# Recognition of a SUI1 domain by a helical minibinder

An asparagine in a loop lay at the centre of the site on the target, a SUI1 domain-containing protein from Agaricomycetidae. An alanine and a cysteine preceded it, and positive charge flanked it, from a basic loop and a lysine-bearing helix. Nothing was tested at the bench, and all structures and effects on binding were computed.

Target sequence: MSVQNLNSFDPFADEGDPLGGNNDVGSQQNYIHIRIQQRNGRKTLTTLQGLPKEYDSKKLLKAFKKEFACNGTLVDDEEMGQVIQLQGDQRVKIANFLTEEGIPKNTIKLHGF

Starting binder sequence: QSPFERAMEEFVEEMERAEAEYSSKRVIAREMLRVGRRLLKREIREAPGYSEEYLAEDIEWFINFALGQIKDHLEDQ

This is the structural model for those sequences.
């Protein structure tokens, strides 16, 4: 793709992508996706989807809102399951939190870098 | 870091102090309402040349954050 930096706010988002390795990427249903989007003028929104079932999304949302001092909500999506939405760019903070909880870094995909 | 983002961080710090000091969820909620009011008044007073629309948006975001934290506290198991 000749326009790699147009699909993200960070031009290095396409480097280190393990998709080139193989498609058995640990648990094939367990990729955790952390995305950012612009919403409503100057505000940004971070979304987190694909949490393993053993995690309580409601408890995680409460922890994230408190730890990152941000608003957030939990949305049920027919295609993506439970999605955590946080106000602001919380991508790095979420990834660090989940890694400290024991989630392997290679199962977490940070988008928009 | 925007002033309202700092106020939200201060709100959390004050909530942790209130949780350490008081055992009653209602007392903590009342204390955090007072903290939220204080922080909001400070930020409105010290707002850096914002348009009224941007200030209103940031006020709404802070109020929603503070009330959400208090609500989550009262509902906590």
């Amino acid at each position: 793709m000749s326009v790699q930096n147009l699909n993200s706010f960070d031009p290095f988002a396409d480097e280190g992508d393990p998709l080139g390795g193989n498609n058995d990427v640990g648990s094939q249903q367990n990729y955790i996706h952390i995305r950012i989007q612009q919403r409503n003028g100057r505000k940004t929104l971070t979304t987190l989807q694909g949490l393993p079932k053993e995690y309580d999304s409601k408890k995680l949302l409460k922890a994230f809102k408190k730890e990152f001092a941000c608003n957030g909500t939990l949305v049920d999506d027919e295609e993506m399951g439970q999605v955590i939405q946080l106000q602001g760019d919380q991508r790095v903070k979420i990834a660090n939190f989940l890694t400290e909880e024991g989630i392997p870094k290679n199962t977490i995909k940070l988008h928009g870098f | 870091q925007s002033p309202f983002e700092r106020a939200m961080e201060e709100f959390v710090e004050e909530m942790e102090r209130a949780e350490a000091e008081y055992s009653s969820k209602r007392v903590i909620a009342r204390e955090m309402l007072r903290v939220g009011r204080r922080l909001l008044k400070r930020e409105i007073r010290e707002a850096p040349g914002y348009s009224e629309e941007y200030l209103a948006e940031d006020i709404e975001w802070f109020i929603n954050f503070a009330l959400g934290q208090i609500k989550d506290h009262l509902e906590d198991q």

Binder helix 3 ran across this asparagine, N71, and reached from the target's basic loop (R42, K43) to its helical lysines (K62, K65, K66). Binder helix 1 met target K66 and A69. Each mutant was made from, and compared with, the best binder so far, called the template.

## The asparagine loop and the binder's periphery

According to the model, N64→E likely had no effect on binding. This helix 3 position only grazed target N71 with either side chain. Binder W61 gained a contact with target L45, but W61 and F65 lost their backbone hydrogen bonds with N71, and binder E57 left target K43. The substitution was not retained.

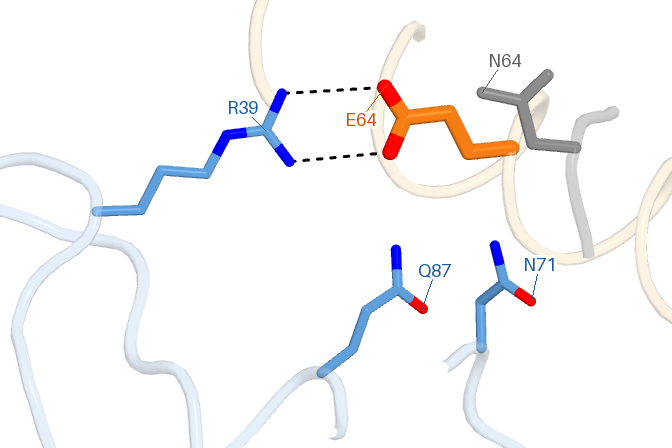
Binder N64→E beside target R39, N71 and Q87, with the old side chain in gray, the new one in orange and target residues in blue. The close-ups each come from a single predicted structure, whose polar contacts are dashed; the text goes by what most predictions agree on, which may be fewer bonds.

The F65→L mutant was expected to bind far more weakly than the template. On helix 3, F65 had rested against target A69, C70 and N71, and with leucine the binder could not be placed reliably. The smaller aliphatic group apparently could not replace a broad, flat ring on this loop.

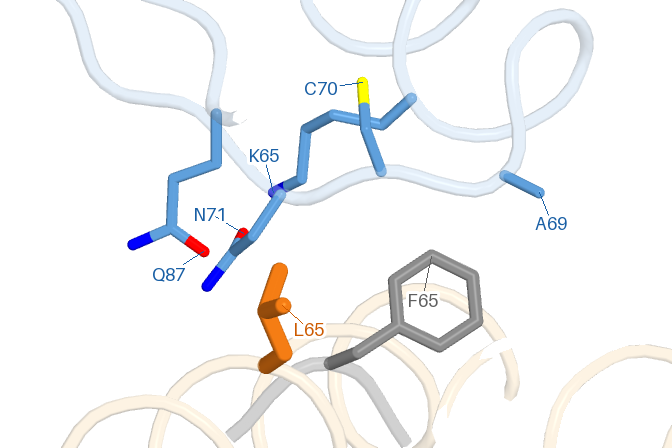
Binder F65→L with target K65, A69, C70, N71 and Q87.

For M8→E/N64→Q, the prediction was a large setback. M8 of helix 1 had brushed target A69 and N71, and binder N64 had brushed N71; the mutant had no dependable binding mode. A charge beside the small, nonpolar A69 may have been costly, but the two effects were not separated.

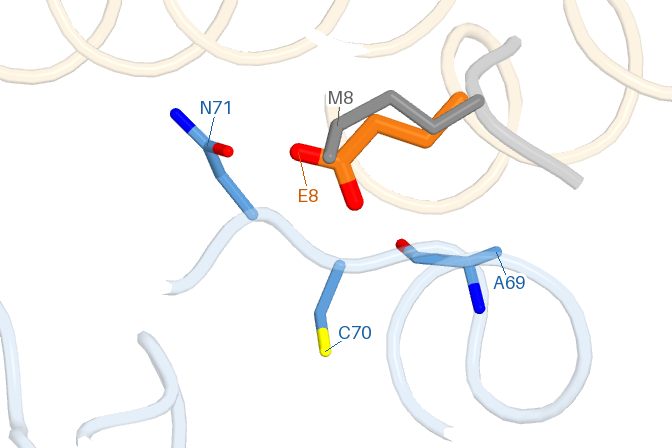
Binder M8→E near target A69, C70 and N71.

The model suggested that E43→A left binding about the same. Neither side chain at this helix 2 position held a contact with the target, and the loss of packing between binder E57 and target K43 seemed to matter little. The template stayed as it was.

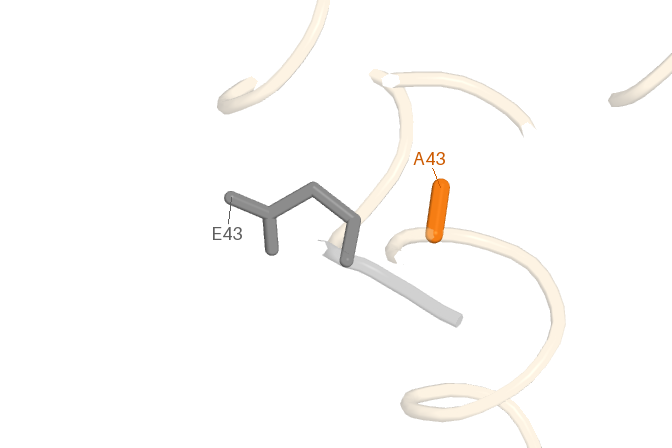
Binder E43→A, with no target residue close enough to be drawn.

## The basic loop and its neighbours

The Y54→E mutant was predicted to bind more weakly than the template. The helix 3 tyrosine had lain against target R42, and without it the binder's placement became uncertain. Although glutamate complements arginine in charge, this template seemingly depended on the ring's packing.

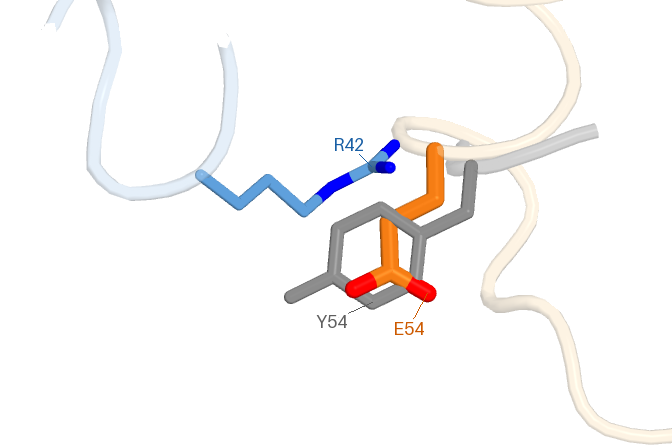
Binder Y54→E beside target R42.

For W61→E, the computed result was a large improvement. The helix 3 tryptophan had leaned on target K43 and Q87. Glutamate preserved the Q87 contact and a backbone hydrogen bond with target N71, and it formed a salt bridge with K43. Elsewhere, binder Q69 settled against target K66, while binder E57 ceased to pack against K43. The lysine probably suited a countercharge better than a bulky indole, and this mutant became the template.

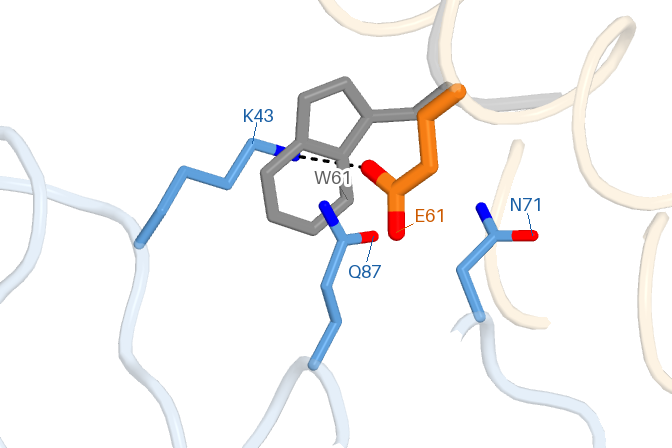
Binder W61→E among target K43, N71 and Q87.

By the model's account, F65→V likely diminished binding greatly. Valine still touched target C70 and N71 but fell short of A69. Binder M8 lost target A69 and C70, and binder E9 lost A69, although binder Q69 gained a hydrogen bond to the backbone of target K65. As with leucine, a smaller side chain seemed unable to cover the loop, and the ring may also have helped to seat helix 1.

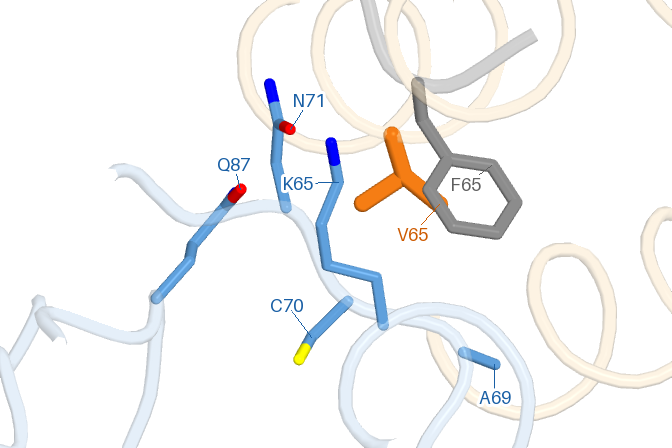
Binder F65→V with target K65, A69, C70, N71 and Q87.

The D58→S mutant was expected to show weaker binding than the template. By this stage, D58 of helix 3 formed salt bridges with both target R42 and K43, whereas serine scarcely reached K43. Binder Y54 and E57 gave up polar bonds with R42 and found contacts with target K43 and N40, respectively. The aspartate's charge appeared to organize this end of the interface.

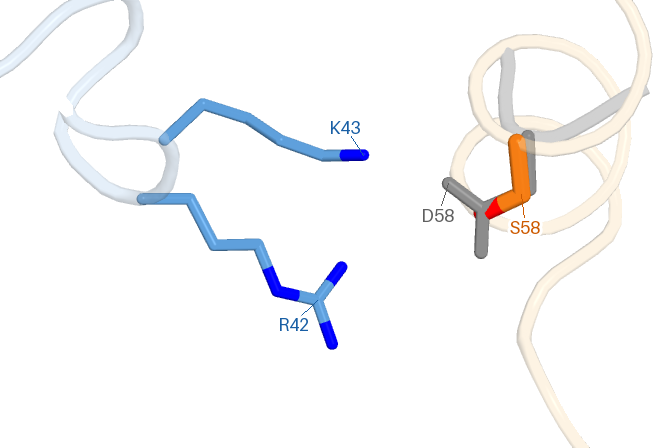
Binder D58→S beside target R42 and K43.

## Helix 1 and the middle of helix 3

The prediction for E9→I/M15→Y, both in helix 1, was a neutral change. Isoleucine made only glancing contact with target A69, where E9 had packed, while tyrosine reached target K66, which M15 had not engaged. A small loss and a small gain may have cancelled, and neither substitution was kept.

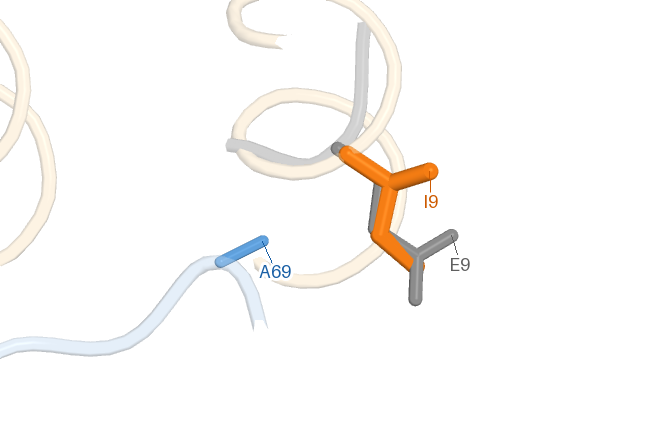
Binder E9→I next to target A69.

In the model, E16→Q/E61→L likely weakened binding. Position 16 of helix 1 had no lasting target contact before or after. L61 retained the backbone hydrogen bond with target N71 but lost the K43 salt bridge and the Q87 contact. That loss was the more plausible cause, though it was not tested alone.

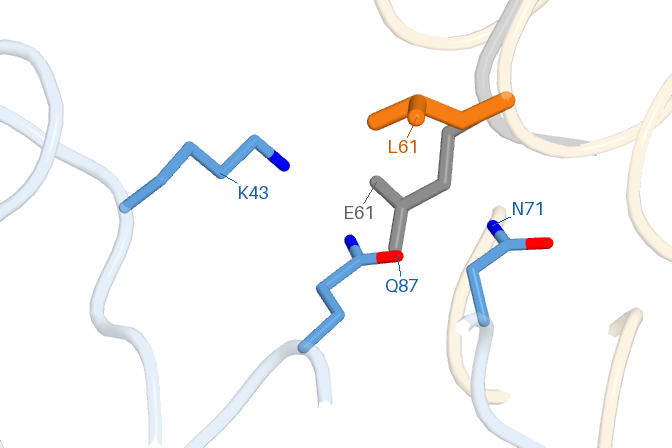
Binder E61→L among target K43, N71 and Q87.

The E16→R/N64→E mutant was predicted to bind more strongly than the template, and it took the template's place. E64 packed against target N71, which the asparagine had only skimmed, while R16, like E16, found no steady partner. The longer reach of glutamate may have helped. However, N64→E alone had been neutral in the starting binder, so the gain could not be assigned to either substitution.

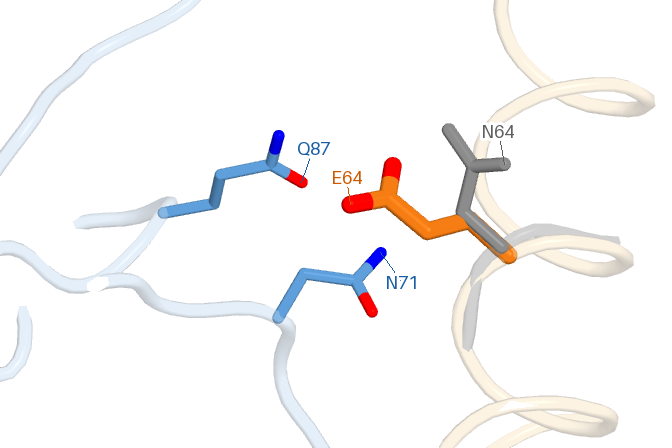
Binder N64→E beside target N71 and Q87.

## The charged flanks

For E19→W, the modelled outcome was a large setback. E19 of helix 1 had formed a salt bridge with target K66, and tryptophan made no stable contact in its place. Binder Q69 also left K66 and hydrogen-bonded to the backbone of target K65. As at target K43, a lysine seemed better served by a carboxylate than by an indole.

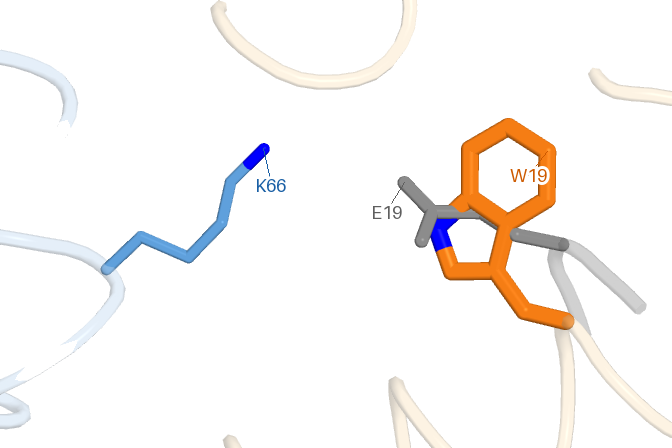
Binder E19→W near target K66.

The model indicated that E57→L likely reduced binding. In this template, E57 of helix 3 formed a salt bridge with target R42. Leucine engaged nothing steadily, and binder Y54 lost its backbone hydrogen bond with R42. New salt bridges from binder E75 and D76 to target K62 apparently did not make up for the looser hold on the arginine.

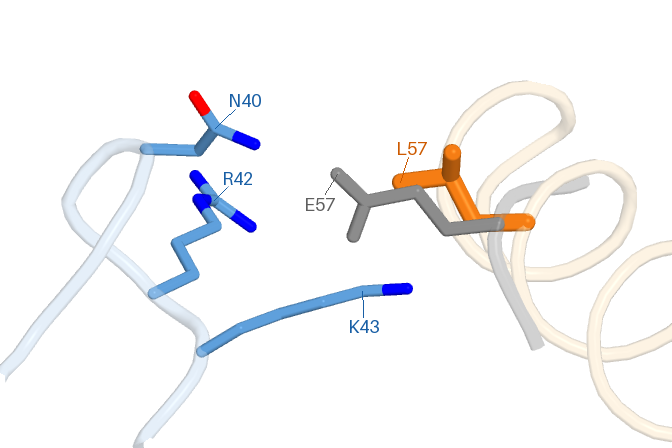
Binder E57→L with target N40, R42 and K43.

Made again on the current template, the Y54→E mutant was expected to bind on a par with it. Glutamate still lay against target R42 and exchanged a backbone hydrogen bond for a salt bridge. The same substitution had been harmful earlier, so the intervening changes had perhaps made the ring dispensable. The template kept Y54.

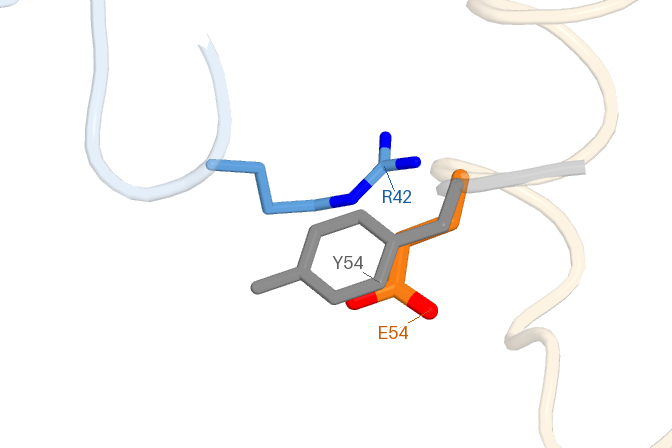
Binder Y54→E next to target R42.

For Y54→E/Q69→I, the prediction was a setback. E54 again paired with target R42. On helix 3, I69 touched target K65 as well as K66, the glutamine's partner, and binder V12 also reached K66. Because Y54→E alone had been neutral on this template, the loss pointed to Q69→I. The added contacts did not explain it, although a polar amide may be better suited to lysine neighbours.

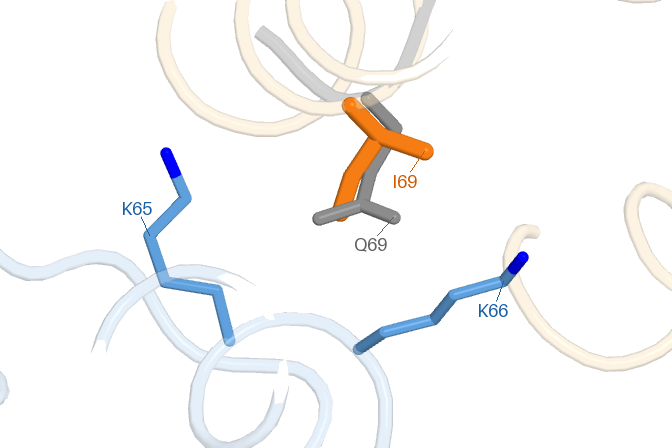
Binder Q69→I beside target K65 and K66.

Judging from the model, D58→Y/E64→T likely diminished binding. Tyrosine forfeited the salt bridges with target R42 and K43 without finding a stable contact, and binder Y54 lost its backbone hydrogen bond with R42. T64 still packed against target N71. The result resembled that of D58→S and suggested a cost for the lost charge at position 58, though threonine may have contributed.

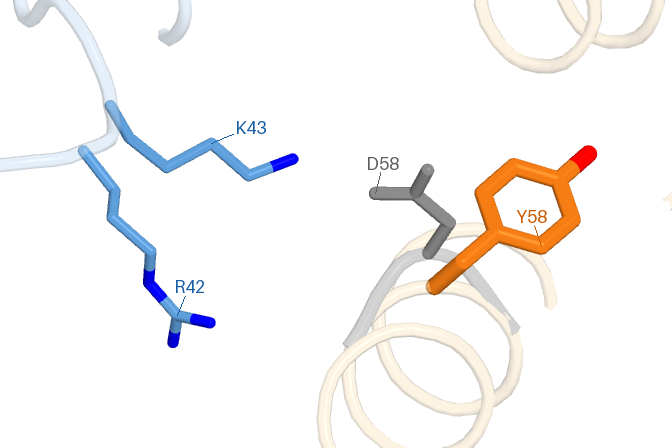
Binder D58→Y beside target R42 and K43.

## The interface as a whole

The best design of the series carried E16→R/W61→E/N64→E. It was predicted to bind far better than the starting binder, and its interface was modelled with confidence.

Final binder sequence: QSPFERAMEEFVEEMRRAEAEYSSKRVIAREMLRVGRRLLKREIREAPGYSEEYLAEDIEEFIEFALGQIKDHLEDQ

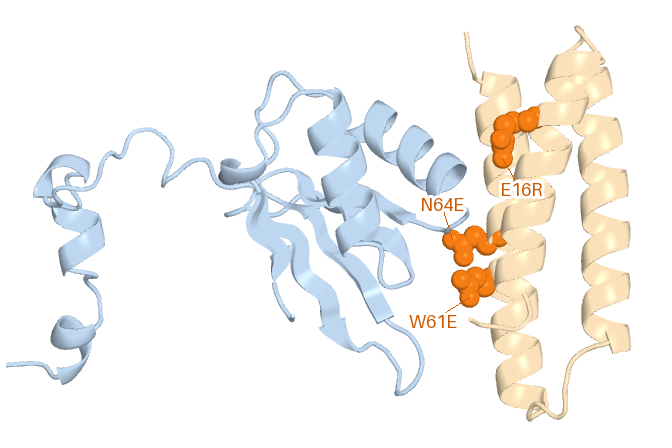
The final complex, with the target in pale blue, the binder in pale orange and the side chains that differ from the start as orange spheres.

The predictions favored an aromatic centre with acidic flanks. Binder F65 covered target A69, C70 and N71, with M8, E9 and V12 of helix 1 gathered around A69 and binder E64 against N71. On one flank, carboxylates at binder positions 57, 58 and 61 paired with target R42 and K43. On the other, binder E19 and Q69 met target K66, and binder D72, which was never varied, paired with target K65. Binder position 43 tolerated alanine, and position 54 accepted glutamate only in the later template.

The predictions disfavored smaller aliphatic residues at binder position 65, uncharged side chains at 19, 57, 58 or 61, and probably isoleucine at 69. In the models, this target called for a flat ring over its asparagine loop and negative charge within reach of its arginine and lysines.